This site on serine acetyltransferase poses a mixed chemical problem. Its loops set charged and polar groups, which give up water reluctantly, beside aromatic and aliphatic side chains that favor burial. The binder, a nanobody, has to accommodate both. All structures and binding effects here are computed; none has been measured.

Target sequence: MGDKKPFSWLRLFHRVFFCQRSRYLFWWRVAQYFYFSPHRFLHKLGIRIGASNNRKYCNDISLKTRIGKGLSLPHPIGIVLTNYCQLGEYVTIMQGVTIGVKEKEGKANIQVGNHVYIGCNSSIIGGEINIGDNAIIGAHALVLKDVGEGCRYINKMNFEINKYC

Starting nanobody: EVQLVESGGGLVQAGGSLRLSCAASGFTSGPFRRTWYRQAPGKEREWVAAIHGQGHTLYADSVKGRFTISRDNSKNTVYLQMNSLKPEDTAVYYCNVFRLGGSGVFLDYWGQGTQVTVSS

Numbering runs sequentially along each chain, without an antibody scheme. Each step changes the binder and is compared with the baseline, the best design so far.

## Step 1: Positions 54 and 58

In CDR2, glutamine 54 to methionine accompanies leucine 58 to tyrosine. Gln54 grazes the target's Tyr90, while Leu58 rests against its Asn114, His115, Asp133 and Asn134. Is this a better binder?

Prediction: No, a poorer one. No reliable pose emerges. Tyrosine may crowd the leucine's niche, but either change could be responsible.

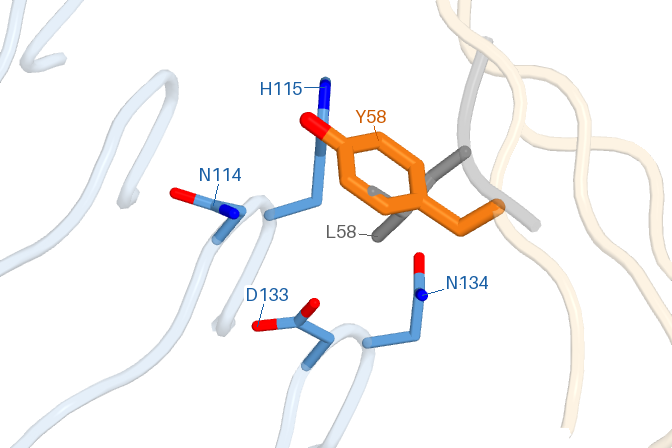
Leucine 58 to tyrosine near Asn114, His115, Asp133 and Asn134, with the old side chain gray, the new one orange and target residues blue. The close-ups each come from a single predicted structure, whose polar contacts are dashed; a bond that most other predictions lack is treated as absent in the text.

## Step 2: Positions 56 and 96

Take histidine 56 to aspartate and asparagine 96 to tryptophan. His56 (CDR2) lies against and hydrogen-bonds to the target's Tyr90; Asn96 (CDR3) bonds to its Arg152. Do we lose affinity?

Prediction: Yes, affinity falls, and the binder's placement is uncertain. Losing either the ring or the small polar partner could explain it.

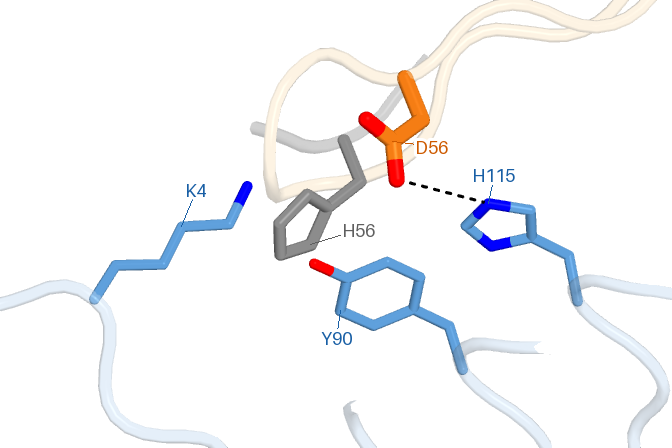
Histidine 56 to aspartate, with the target's Lys4, Tyr90 and His115.

## Step 3: Positions 52 and 58

CDR2 takes histidine 52 to asparagine and leucine 58 to threonine. Both original residues touch the target's His115, and Leu58 also covers Asn114, Asp133 and Asn134. Would skipping this variant mean missing a better binder?

Prediction: No, binding declines. The model settles on no convincing pose; the smaller side chains may cover too little surface.

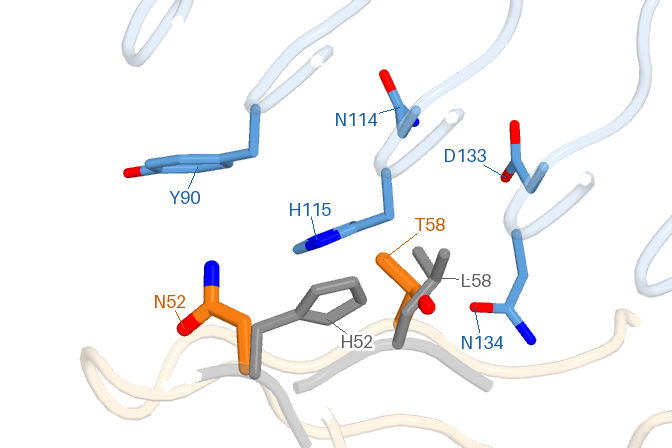
Histidine 52 to asparagine and leucine 58 to threonine, around the target's His115 and Asn134.

## Step 4: Positions 33 and 106

Arginine 33 to tyrosine comes with phenylalanine 106 to tyrosine. Arg33 (CDR1) hydrogen-bonds to the target's His115 backbone and Asn134; Phe106 (CDR3) brushes its Tyr117 and Gly138. Does this reduce affinity?

Prediction: Yes, it does. With no dependable pose, the cause is unclear, though a rigid ring may suit Arg33's polar surroundings poorly.

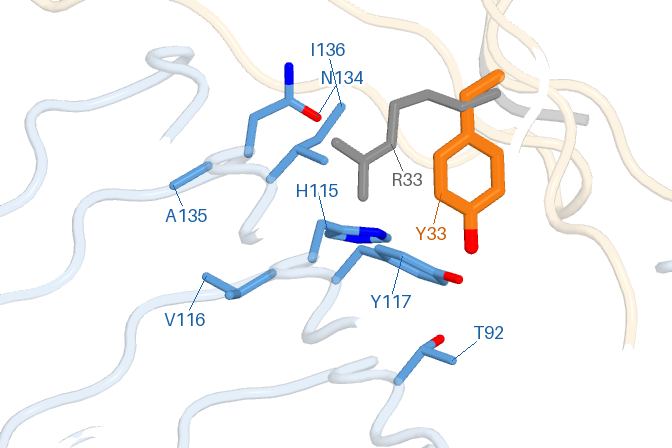
Arginine 33 to tyrosine, by the target's His115, Asn134 and Ile136.

## Step 5: Position 105

The change is valine 105 to glycine, in CDR3. Val105 has no lasting contact with the target. Does this version bind better?

Prediction: Yes, far better, and it becomes the baseline. Gly105 only skims the target's Tyr117, but the binder's framework Tyr37 gains a hydrogen bond to target Arg152. Glycine allows backbone angles that valine resists, so the loop may settle more comfortably.

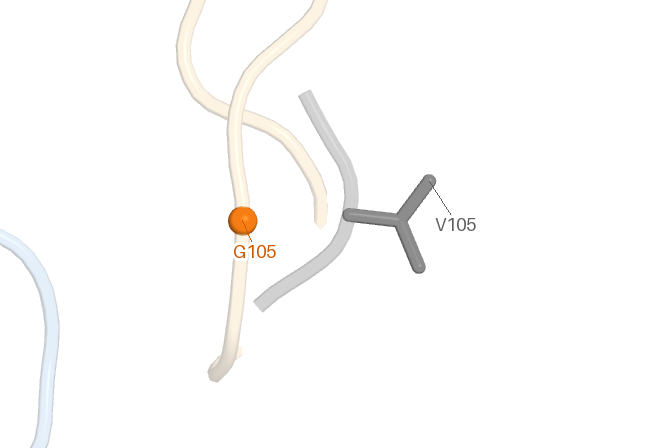
Valine 105 to glycine, with no target residue close enough to draw.

## Step 6: Positions 33 and 52

Combine arginine 33 to glutamate with histidine 52 to asparagine. Arg33 bonds to the target's His115 backbone and Asn134 and leans on Asn134 and Ile136; His52 touches His115. Does this cost affinity?

Prediction: No, we gain it, and both changes join the baseline. Glu33 hydrogen-bonds to His115 and Asn134, and both new residues rest on His115. The binder's Thr35 and Trp47 also gain bonds to Asn134. A tighter polar network is a plausible cause, though neither change alone can be credited.

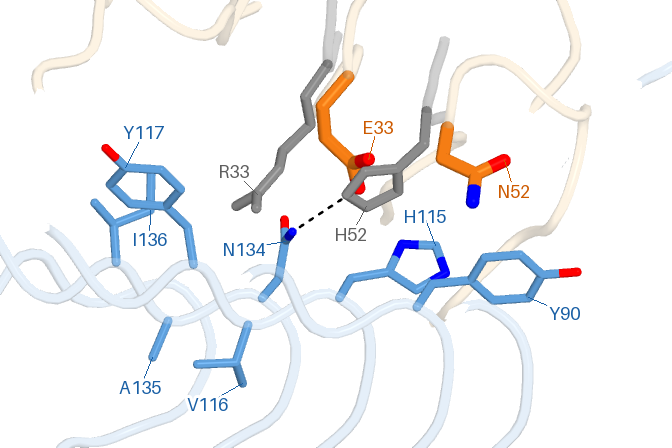
Arginine 33 to glutamate and histidine 52 to asparagine, near the target's His115 and Asn134.

## Step 7: Positions 100 and 106

CDR3 receives leucine 100 to isoleucine and phenylalanine 106 to tyrosine. Both original residues lie on the target's Tyr117, and Phe106 now also meets Ile136 and Ile154. Would dropping this pair forfeit a better binder?

Prediction: No, it binds about the same. Ile100 adds contact with Thr92 and Met94, while Tyr106 leaves Ile154. Both keep Tyr117 covered, which may matter more.

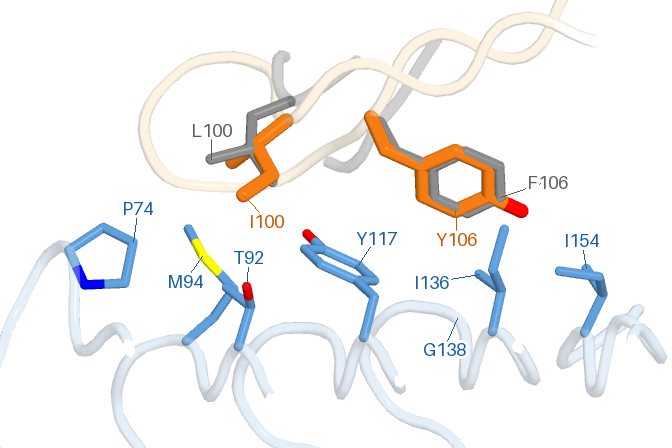
Leucine 100 to isoleucine and phenylalanine 106 to tyrosine, around the target's Thr92, Met94, Tyr117 and Ile136.

## Step 8: Position 106

Now phenylalanine 106 to tyrosine stands alone, replacing the ring against the target's Tyr117, Ile136 and Ile154. Does it weaken binding?

Prediction: No, binding is essentially unchanged. Tyr106 keeps Tyr117 and Ile136 but loses Ile154. Its hydroxyl finds no hydrogen bond to the target and seems to add little.

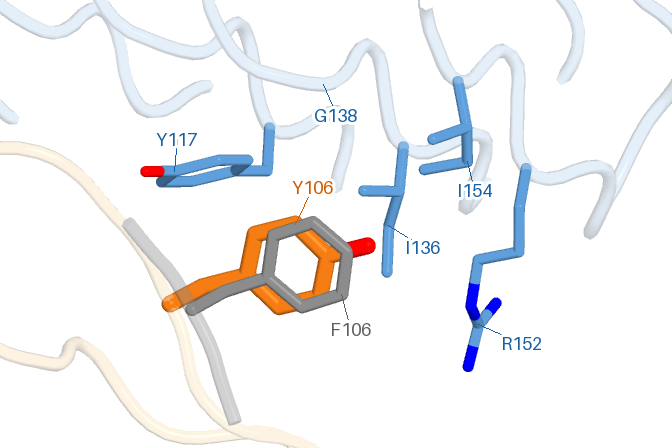
Phenylalanine 106 to tyrosine, with the target's Tyr117, Ile136 and Ile154.

## Step 9: Positions 32 and 100

Phenylalanine 32 to aspartate joins leucine 100 to isoleucine. Phe32 (CDR1) makes no consistent target contact; Leu100 sits on the target's Tyr117. Does this beat the baseline?

Prediction: No, it is far poorer, with no trustworthy pose. The known contacts do not explain so large a drop.

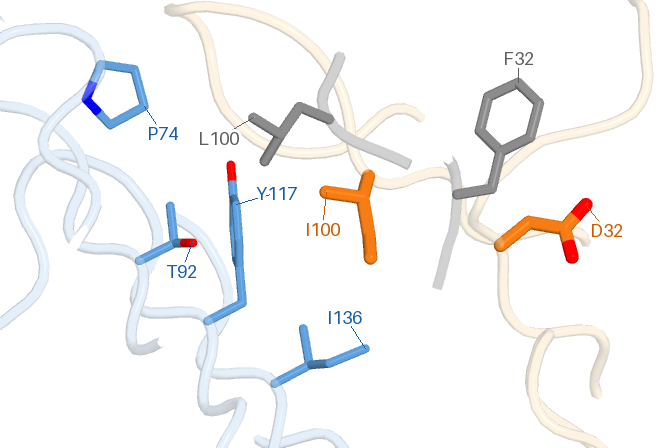
Phenylalanine 32 to aspartate and leucine 100 to isoleucine, with the target's Pro74, Thr92, Tyr117 and Ile136.

## Step 10: Position 100

Leucine 100 to isoleucine, alone, reshapes a side chain touching the target's Tyr117. Do we lose affinity?

Prediction: No, affinity is kept. Ile100 retains Tyr117 and reaches Thr92, so either branched shape seems to fit. This change alone cannot account for step 9.

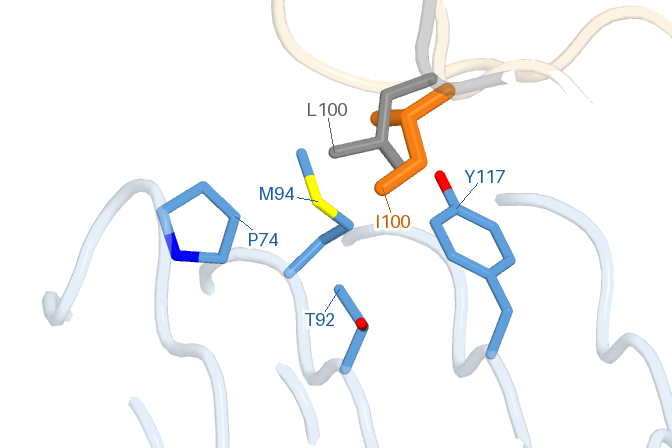
Leucine 100 to isoleucine, near the target's Thr92 and Tyr117.

## Step 11: Position 54

Glutamine 54 to leucine alters a CDR2 residue that just reaches the target's Tyr90. Would passing it over mean missing an improvement?

Prediction: No, binding declines. Leu54 still only grazes Tyr90. The binder's Trp47 gains contact with target Asp133, but its Thr35 loses the bond to Asn134. A greasy side chain may find too little to bury here.

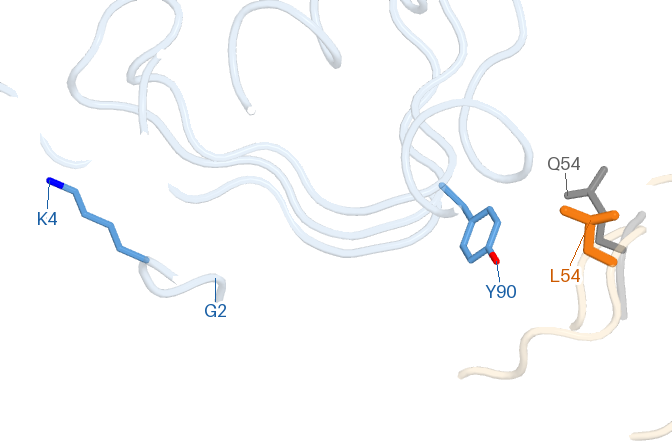
Glutamine 54 to leucine, with the target's Gly2, Lys4 and Tyr90.

## Step 12: Position 33

Glutamate 33 to histidine replaces the carboxylate bonded to the target's His115 and Asn134. Does it reduce affinity?

Prediction: Yes, sharply. His33 touches His115 and bonds to Asn134, but no longer bonds to His115. The binder's Trp47 trades its bond to Asn134 for one to Glu149. The ring apparently cannot reproduce the carboxylate's bonding.

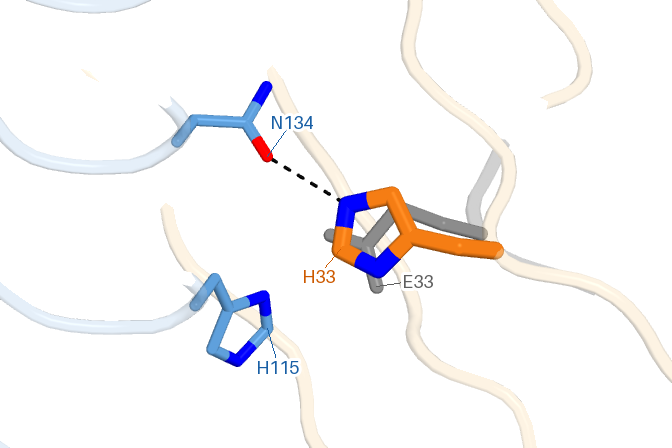
Glutamate 33 to histidine, beside the target's His115 and Asn134.

## Step 13: Position 33 again

Glutamate 33 to glutamine keeps the shape but removes the charge facing the target's His115 and Asn134. Is this version better?

Prediction: No, it is much poorer. Gln33 still bonds to both, yet the binder's Thr35 and Trp47 lose their bonds to Asn134, and its Tyr37 stops pressing on target Gly150. The charge, or the carboxylate's paired acceptor oxygens, probably organizes the surrounding network.

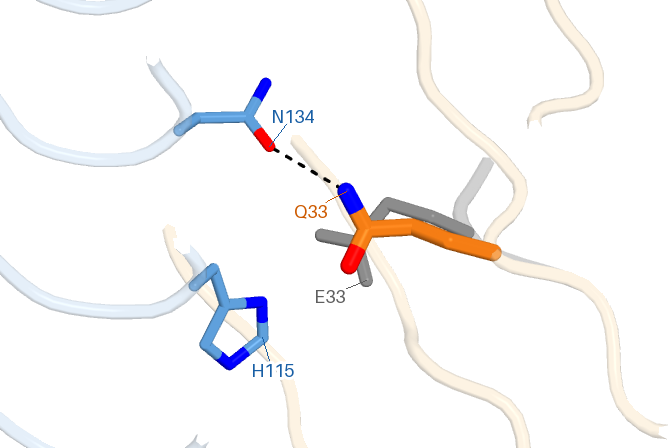
Glutamate 33 to glutamine, beside the target's His115 and Asn134.

## Step 14: Positions 30 and 32

In CDR1, glycine 30 to threonine accompanies phenylalanine 32 to aspartate. Neither original residue steadily touches the target. Does affinity fall?

Prediction: No, it holds. The new residues also stay off the interface. Asp32 is tolerated here, so step 9's loss seems to depend on the combination.

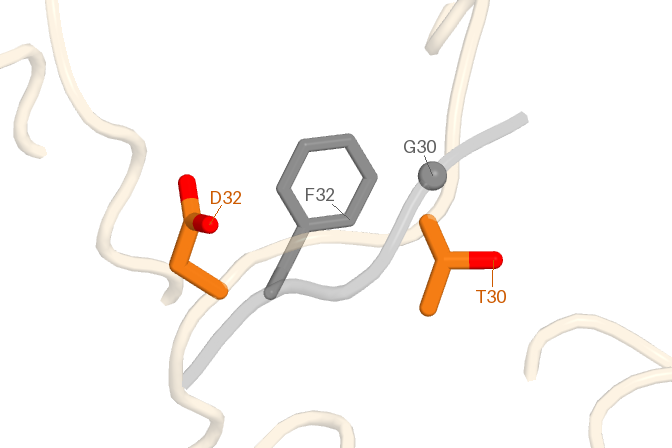
Glycine 30 to threonine and phenylalanine 32 to aspartate, with no target residue within drawing range.

## Step 15: Positions 101 and 106

CDR3 takes glycine 101 to leucine and phenylalanine 106 to tyrosine. Gly101 has no stable target contact; Phe106 meets the target's Tyr117, Ile136 and Ile154. Would discarding this pair lose a better binder?

Prediction: No, binding weakens. Leu101 finds no partner, and Tyr106 keeps only Ile154. Binder Ser103 and Gly105 lose backbone bonds to target Gln95 and Tyr117, respectively, and Thr35 loses its bond to Asn134. Since Tyr106 alone is neutral, Leu101 may be distorting the loop.

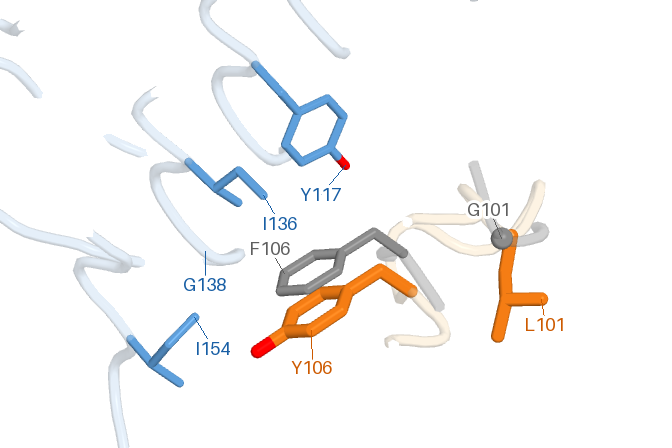
Glycine 101 to leucine and phenylalanine 106 to tyrosine, with the target's Tyr117, Ile136 and Ile154.

## Step 16: Positions 50 and 53

CDR2 receives alanine 50 to proline and glycine 53 to isoleucine. Ala50 brushes the target's Asn134, while Gly53 makes no regular contact. Does this lower affinity?

Prediction: Yes, greatly, and no credible pose is found. Both changes restrict the backbone, so either could deform CDR2.

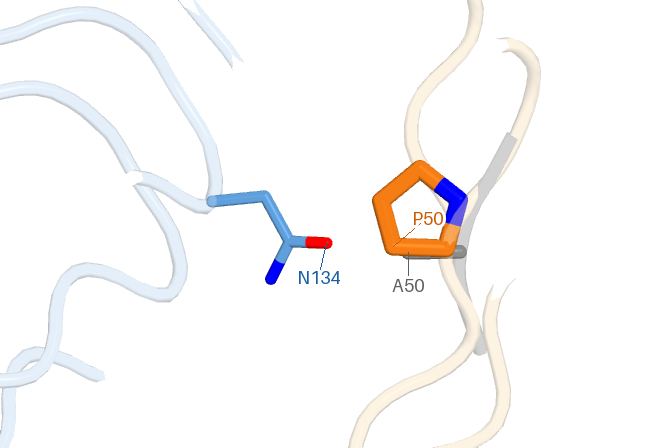
Alanine 50 to proline in superimposed models, near the target's Asn134.

## Step 17: Position 104

Glycine 104 to glutamine adds a side chain where CDR3 skims the target's Tyr117, Cys120 and Ala139. Is the result a better binder?

Prediction: No, the two are on par. Gln104 rests on Ile154, binder Phe106 trades Tyr117 for Arg152, and binder Ser103 loses its backbone bond to Gln95. Gains and losses seem to cancel.

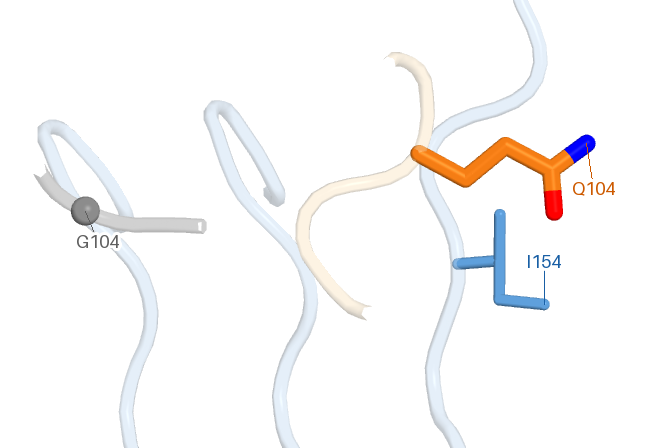
Glycine 104 to glutamine in superimposed models, with the target's Ile154.

## What this target wants

The best design is the step 6 baseline, carrying valine 105 to glycine, arginine 33 to glutamate and histidine 52 to asparagine. It is predicted to bind far better than the start, with moderate confidence in its interface.

Final nanobody: EVQLVESGGGLVQAGGSLRLSCAASGFTSGPFERTWYRQAPGKEREWVAAINGQGHTLYADSVKGRFTISRDNSKNTVYLQMNSLKPEDTAVYYCNVFRLGGSGGFLDYWGQGTQVTVSS

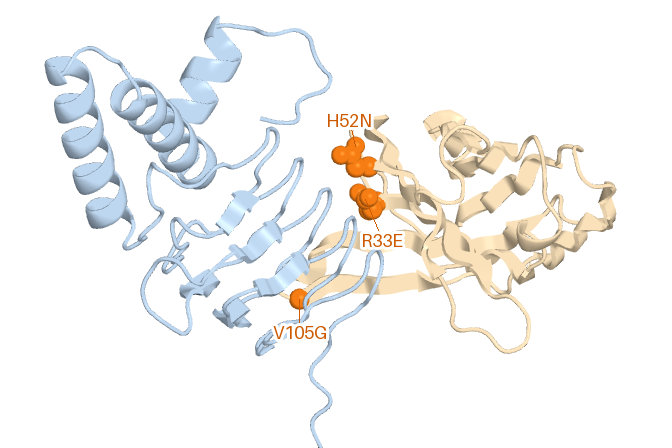
The final complex, with the target pale blue, the binder pale orange and side chains differing from the start as orange spheres.

The predictions favor a carboxylate at binder position 33, facing the target's His115 and Asn134, with binder Thr35 and Trp47 also bonding to Asn134. They favor glycine at 105, in a CDR3 whose hydrophobic Phe98, Leu100 and Phe106 cover the target's Tyr117 and neighboring isoleucines. Isoleucine at 100 or tyrosine at 106 serves about equally well.

In the model, binder Tyr37, Asn96 and Asp108 supply polar and acidic partners for the target's Arg152. Binder His56 lays a ring on target Tyr90, while Asn52 and Leu58 rest on His115. These roles are less certain, since none was tested alone.

The predictions argue against glutamine or histidine at 33 and leucine at 54. More tentatively, from paired changes, they discourage bulk or stiffness at 50, 53 and 101, replacing Leu58, and combining Asp32 with Ile100.